# Side-chain edits to a minibinder against a Fusobacteriaceae nucleotidyl transferase domain

A binder at this site has to cover exposed tyrosines and isoleucines while accommodating the amides and charged groups among them. Burying a nonpolar surface is generally favorable, but a polar group that loses its water needs a new partner. The site belongs to a polymerase nucleotidyl transferase domain-containing protein from Fusobacteriaceae, and the binder was a helical miniprotein of 65 residues. All structures and binding effects described here were predicted by computation, and none was measured in an experiment.

Target sequence, which may be one domain of the protein: MNKNEILKKLKENKNIFEEYGVEKIGLFGSYAFGKETSESDIDILIKLKKDKMYKNYCKTKYFLEDLFHKDIDLITINQFEQEYKTKVARDNRDKIRKEILESVIYV

Starting binder sequence: SLEALADAIFRELAEQYLNETPETRRIGREVLAEARRRHRAAPTSNPRTLLKLFHDTFAEIHWQQ

Backbone model:
Amino acid sequence: MNKNEILKKLKENKNIFEEYGVEKIGLFGSYAFGKETSESDIDILIKLKKDKMYKNYCKTKYFLEDLFHKDIDLITINQFEQEYKTKVARDNRDKIRKEILESVIYV
Amino acid sequence: SLEALADAIFRELAEQYLNETPETRRIGREVLAEARRRHRAAPTSNPRTLLKLFHDTFAEIHWQQ
């Protein structure tokens, strides 16, 4: 399964993601660069509505894992908008954000 | 230390996802305790590995596979 096939399946299921409160969805990481291995997780970025966020995160993750039959590394844009109290957590968020912004492809 | 770095990150992630109700706060404490245990078994400072460790722990404790 490659980048184009993943993006097609995300587009085809937008109505389901919207039902789960997903406002934006994109692919990033090794699959977006075309550098994945057979053991690579699929890296997905979403923006969630605030209501029932933890339930909607799990529903989305479970649905994606069933859809692709692979582990999904599911990250939210909401994390980048959160105020972090410690420098170490802010630095960690910034490193992850930089990685994501280099490769993300929204559908 | 690696433990302190991981703990700071795990606590802020739990606050984002698992702090809105008494139920989510209880789940957050369970996830935090287990994530700390898993990290001690394989310590790391890698940002993506820490994020994945937290998320995998949350999914295994809270949601059926």

Each design carried one edit to the binder and was compared with the current lead, the best design up to that point.

Design 1. Gln16→Val scored far above the starting binder and became the current lead. In the binder's first helix, glutamine had rested against target Gln82, and valine kept that contact while adding target Gln79. Binder Ile9, Leu13 and Ala59 also gained packing against target Ala89, Gln79 and Tyr62, respectively. A shorter side chain may have let the helix settle more closely onto the target, outweighing losses that included a hydrogen bond from binder Glu12 to target Thr86.

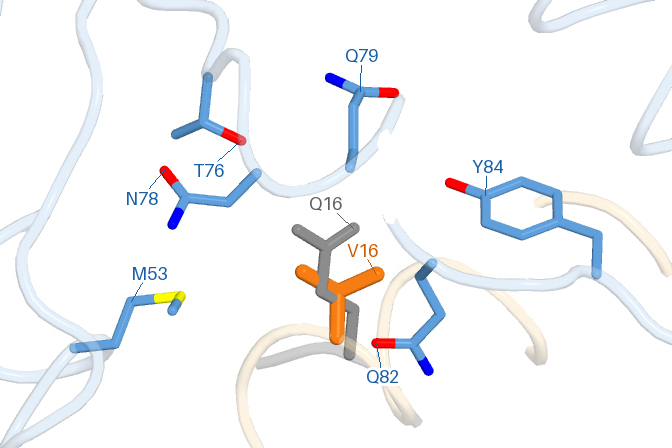
Gln16→Val is shown with the old side chain in gray, the new one in orange and target residues, including Gln79 and Gln82, in blue. Here and below, any dashes link polar atoms that lie close in one sampled model; the discussion ignores those that don't recur across predictions.

Design 2. Phe58→Trp was predicted to be deleterious, so phenylalanine stayed. Either ring, projecting from the third helix, lay against target Tyr54 and Tyr57. With tryptophan, binder Ile27 reached target Tyr54 but binder Leu18 left it, and binder Leu13 parted from target Gln79. The larger indole probably shifted the surrounding packing without finding a new partner of its own.

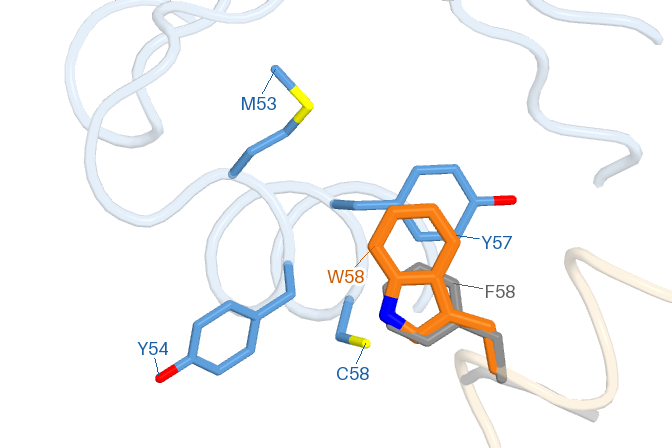
Phe58→Trp is shown beside target Met53, Tyr54, Tyr57 and Cys58.

Design 3. Ala59→Gly was inferior by the score and was dropped. This third-helix alanine had touched target Lys61 and Tyr62, with its backbone hydrogen-bonded to the tyrosine. Glycine only grazed target Cys58 and Tyr62, and the salt bridge from binder Lys52 to target Asp41 disappeared. Removing the methyl group plausibly cost both packing and helix stability.

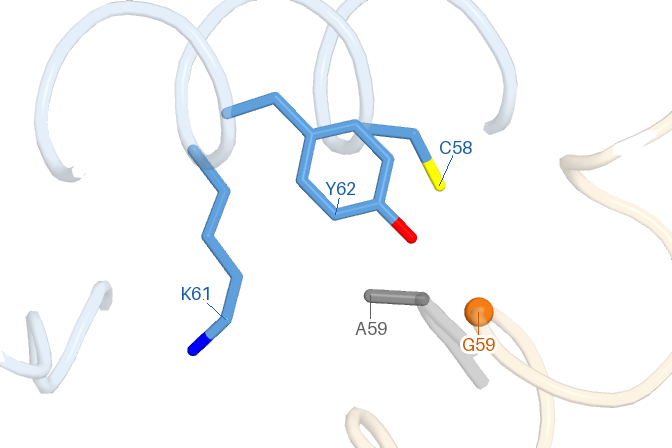
Ala59→Gly is shown with target Cys58, Lys61 and Tyr62.

Design 4. Phe58→Tyr scored far below the current lead. The ring kept target Tyr54 but exchanged target Tyr57 for Cys58, and farther away binder Leu51 and Ile9 lost their contacts with target Ile96 and Ala89, respectively. Tyrosine differs from phenylalanine only by a hydroxyl, which needs room and a hydrogen-bond partner. No such partner appeared, so the ring may have been forced into a poorer position.

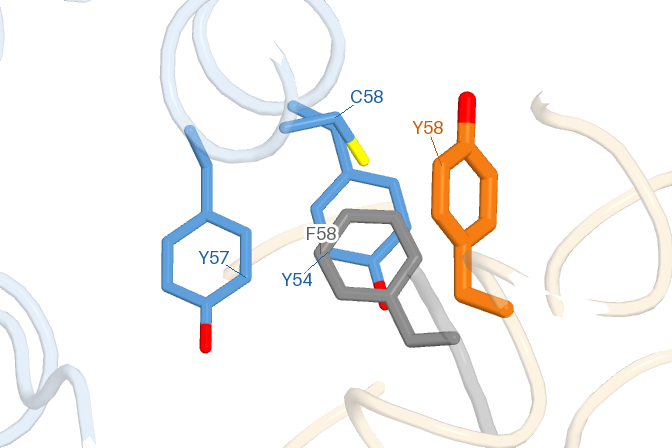
Phe58→Tyr appears with target Tyr54, Tyr57 and Cys58.

Design 5. With Val16→Pro, the design was expected to be a weaker binder, and valine was retained. Proline touched target Gln82 but not Gln79, while neighboring binder Tyr17 lost its packing against target Met53 and its hydrogen bond to target Thr76. Proline has no backbone NH to donate within a helix, and a local distortion would account for the disturbed neighbor.

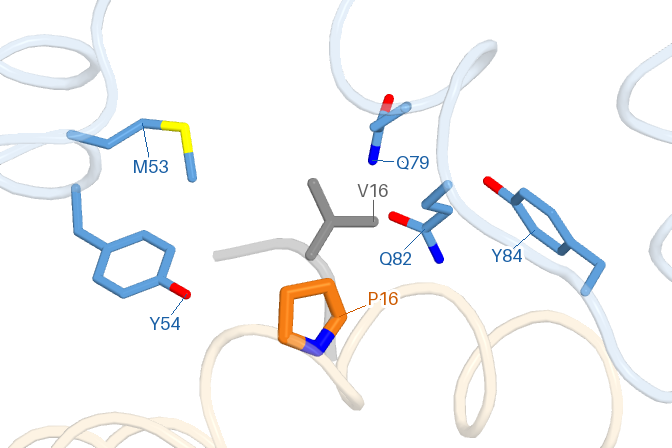
Val16→Pro is shown near target Met53, Gln79 and Gln82.

Design 6. Trp63→Lys was superior by the score and was carried forward. Near the end of the third helix, tryptophan had spread across target Cys58, Lys59 and Tyr62. Lysine lay against the tyrosine alone and formed a backbone hydrogen bond to it, while binder His62 gained hydrogen bonds to target Tyr54 and Tyr62. The new charge formed no salt bridge, so the benefit may have come from removing bulk and letting the helix end approach the tyrosines.

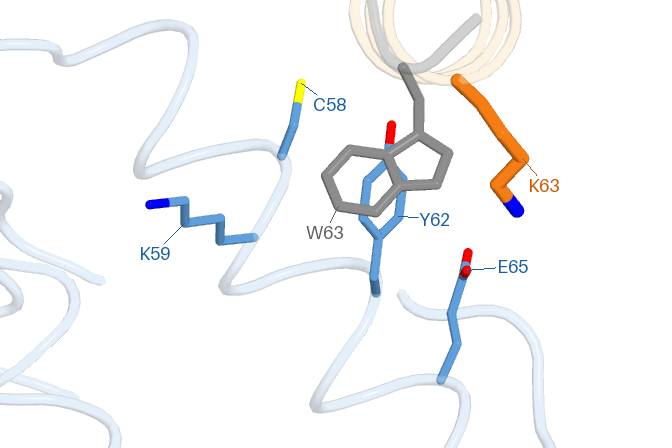
Trp63→Lys is shown with target Cys58, Lys59, Tyr62 and Glu65.

Design 7. Ile61→Thr was predicted to be deleterious and was not kept. Isoleucine, in the third helix, had only brushed target Tyr54, and threonine made no lasting target contact. Next door, however, binder His62 lost its hydrogen bonds to target Tyr54 and Tyr62. The effect was probably indirect, since threonine is less hydrophobic and less favorable in a helix.

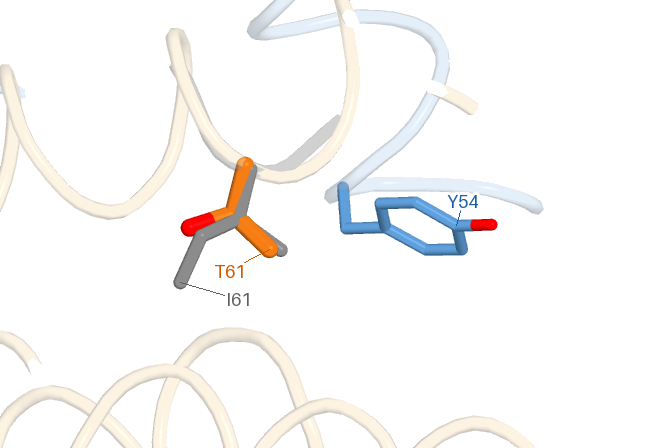
Ile61→Thr appears beside target Tyr54.

Design 8. Arg48→Ala scored below the current lead, which kept its arginine. From early in the third helix, that long side chain had lain against target Phe28, Ile75 and Ile96 and formed salt bridges with target Asp43, Asp73 and Glu99. Alanine scarcely reached target Ile96. Losing the acidic cluster may have contributed, although contacts also changed farther along the helix, where binder Phe58 left target Cys58.

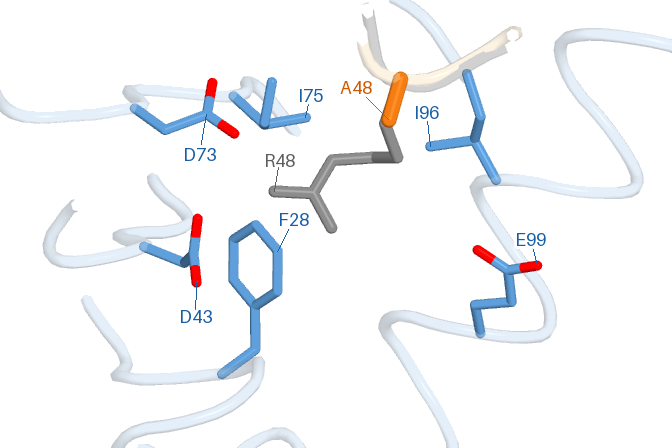
Arg48→Ala is shown with target Phe28, Asp43, Asp73, Ile75, Ile96 and Glu99.

Design 9. Leu51→Asn was predicted to be beneficial, and this design became the current lead. The third-helix leucine had packed against target Ile75, Gln79 and Ile96. Asparagine gave up target Ile75, kept Ile96 and hydrogen-bonded to Gln79. Pairing one amide with another may have suited this partly polar spot better than covering it with hydrocarbon, even though binder His62 lost its hydrogen bonds to the target tyrosines.

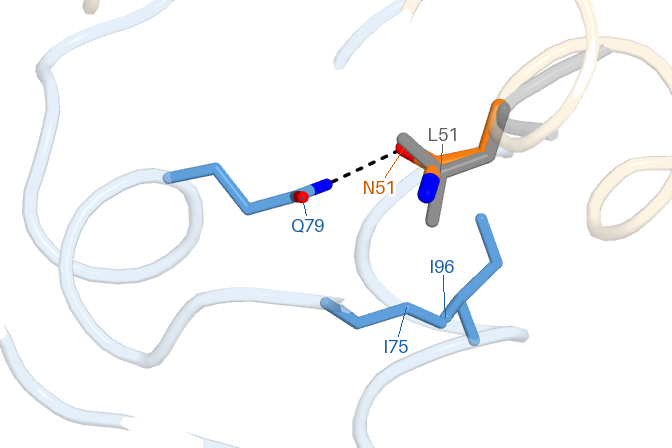
Leu51→Asn is shown among target Ile75, Gln79 and Ile96.

Design 10. Glu12→Gln scored about level with the current lead and was not adopted. Glutamate in the first helix had accepted hydrogen bonds from the backbone of target Lys85 and Thr86. Glutamine bonded to the backbone of target Glu83 instead and still touched target Tyr84, while binder Glu15 gained a salt bridge to target Lys85. One way of holding this loop apparently substituted for another.

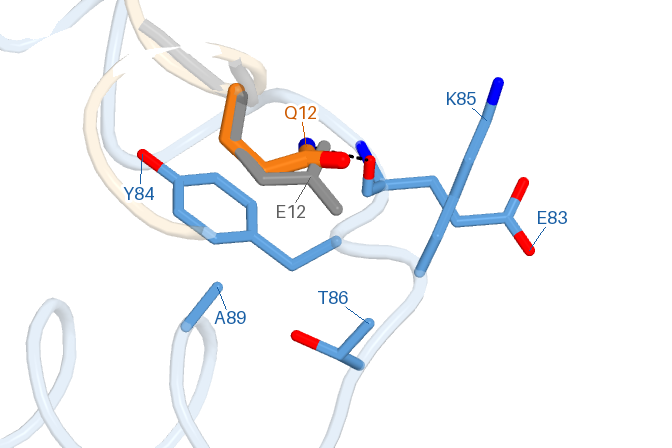
Glu12→Gln is shown beside target Glu83, Tyr84, Lys85 and Thr86.

Design 11. His62→Asp was predicted to be neutral, so histidine remained. Late in the third helix, histidine had contacted target Tyr54, Cys58 and Tyr62. Aspartate hydrogen-bonded to both tyrosines and added a salt bridge with target Lys55. The cost of stripping water from a carboxylate may have cancelled the value of these new bonds.

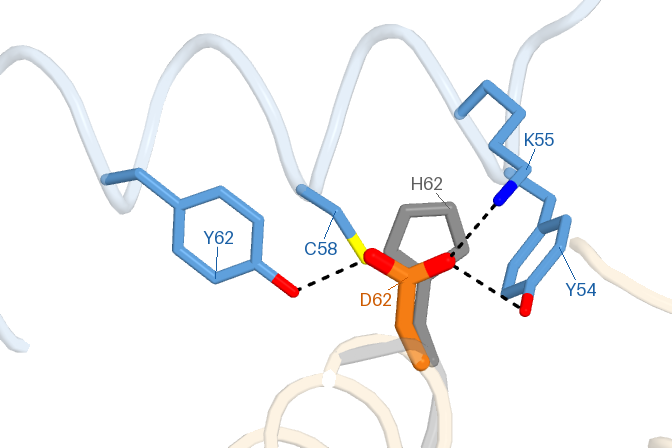
His62→Asp is shown with target Tyr54, Lys55, Cys58 and Tyr62.

Design 12. His55→Trp gave a design expected to be a weaker binder, and it was set aside. Both residues leaned on target Tyr57 from the middle of the third helix. The differences lay in the first helix, where binder Leu13 and Val16 lost target Gln79, and binder Glu12 replaced Ile9 against target Ala89. The bulkier ring may have changed how the whole binder sat.

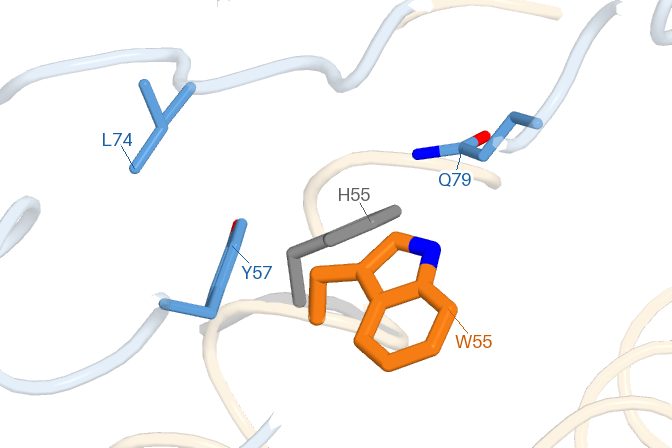
His55→Trp appears with target Tyr57, Leu74 and Gln79.

Design 13. Phe58→Met scored above the current lead and took its place. Methionine met the same target residues, Tyr54 and Tyr57. Meanwhile, binder His62 regained its hydrogen bonds to target Tyr54 and Tyr62, and binder Val16 reached target Asn78. Given the results for tryptophan and tyrosine, a flexible nonpolar chain seemed to fit this surface better than a rigid ring.

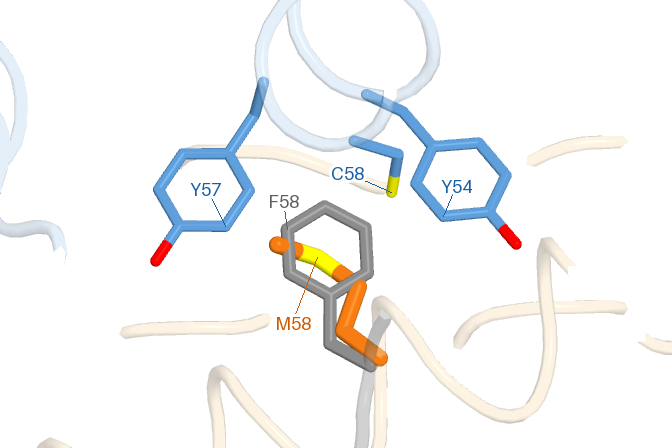
Phe58→Met is shown against target Tyr54, Tyr57 and Cys58.

Design 14. Val16→Asn was about equal by the score, and valine stayed. Asparagine maintained contact with target Gln79 and Gln82 but not Asn78, and binder Glu12 added a backbone hydrogen bond to target Gln82. Because a short polar residue did as well as valine, the earlier gain over glutamine probably owed more to size than to hydrophobicity.

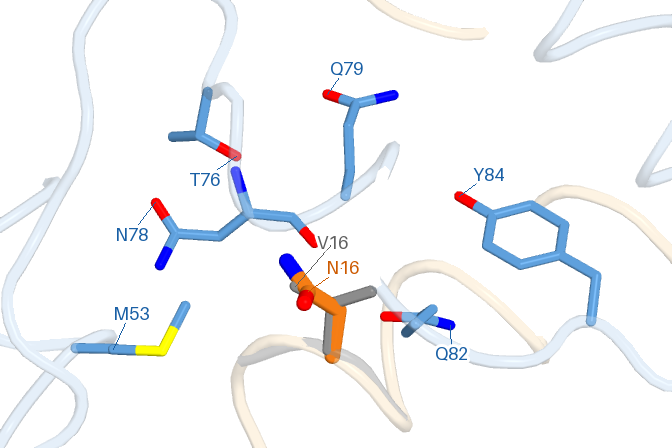
Val16→Asn is shown near target Asn78, Gln79 and Gln82.

Design 15. Ile9→Val was predicted to be neutral and left the current lead unchanged. Both first-helix side chains sat against target Ala89 and Asn92, and no other contact changed. The extra carbon of isoleucine apparently added little.

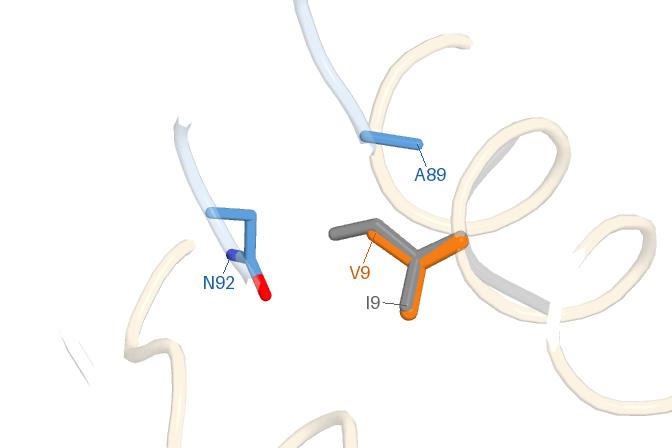
Ile9→Val appears beside target Ala89 and Asn92.

Design 16. Glu12→Asp scored on a par with the current lead and was not carried forward. The shorter acid kept its contact with target Tyr84 and its hydrogen bond to the backbone of target Lys85, but lost the bond to target Thr86. As with glutamine here, binder Glu15 formed a salt bridge with target Lys85, which may have compensated.

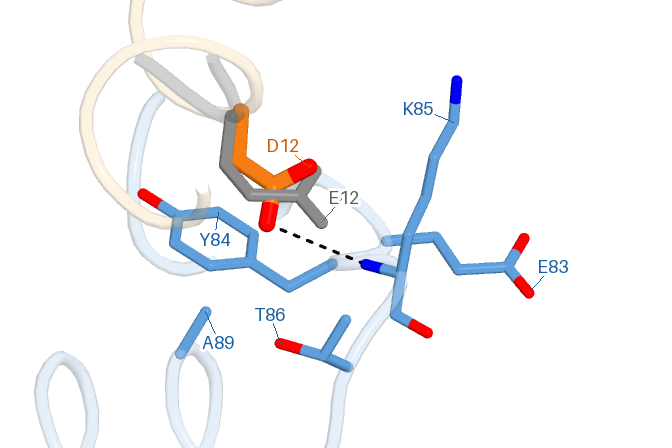
Glu12→Asp is shown with target Tyr84, Lys85 and Thr86.

Design 17. Arg48→Gly was predicted to be neutral, and arginine was retained. Glycine gave up the salt bridges to target Asp43, Asp73 and Glu99 and made only glancing contact with target Ile96. Alanine had lost the same interactions and scored lower, and the contacts did not explain the difference. The current lead had since acquired Asn51 and Met58, so the two edits were made in different settings, but the arginine could not be called essential.

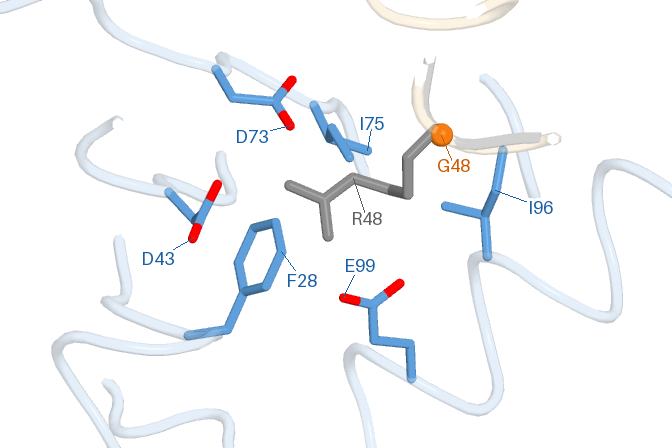
Arg48→Gly is shown with target Phe28, Asp43, Asp73, Ile75, Ile96 and Glu99.

Design 18. His62→Asp, now in a binder carrying Met58, again scored about level with the current lead and was not kept. This time histidine already hydrogen-bonded to target Tyr54 and Tyr62. Aspartate bonded to both and bridged to target Lys55, but binder Lys63 lost its backbone hydrogen bond to target Tyr62. The gains and losses appeared to balance.

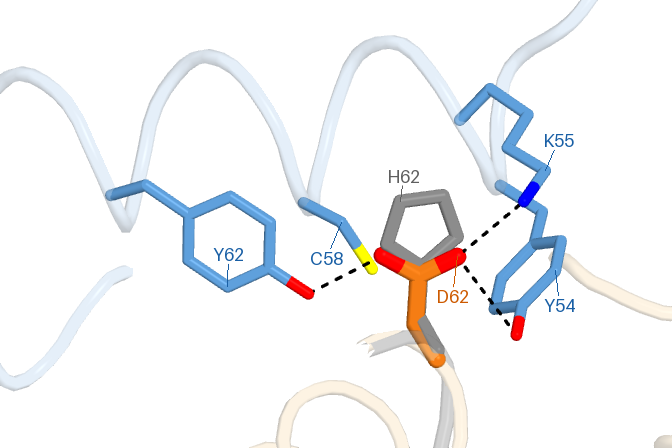
His62→Asp appears among target Tyr54, Lys55, Cys58 and Tyr62.

The best design overall was design 13, which carried Gln16→Val/Leu51→Asn/Phe58→Met/Trp63→Lys. It scored far above the starting binder, and its interface was modelled with confidence.

Final binder sequence: SLEALADAIFRELAEVYLNETPETRRIGREVLAEARRRHRAAPTSNPRTLNKLFHDTMAEIHKQQ

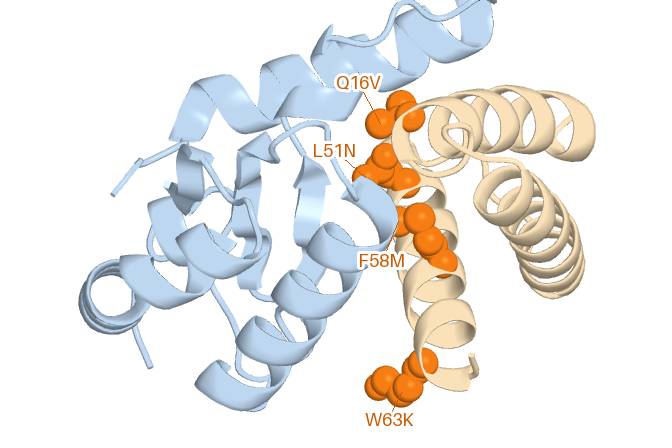
The final complex is shown with the target in pale blue, the binder in pale orange and the side chains that differ from the start as orange spheres.

Along the binder's first helix, the predictions favored a compact residue at position 16, valine or asparagine, facing target Gln79 and Gln82. Beside it, binder Tyr17 engaged target Met53 and Thr76, though it was never edited. Position 9 accepted isoleucine or valine, and position 12 held the target loop's backbone with glutamate, glutamine or aspartate.

Along the third helix, they favored asparagine at 51 to pair with target Gln79, flexible methionine at 58 against target Tyr54 and Tyr57, and lysine over tryptophan at 63 beside target Tyr62. Binder His55, Ala59 and Ile61 each scored above the one alternative tried, and position 62 accepted histidine or aspartate. Arginine at 48 complemented the target's acidic cluster, although its predicted value was uncertain. The predictions argued against tryptophan at binder positions 55, 58 and 63, especially against tyrosine at 58 and glutamine at 16, and against the likely helix-weakening choices of proline at 16, glycine at 59 and threonine at 61.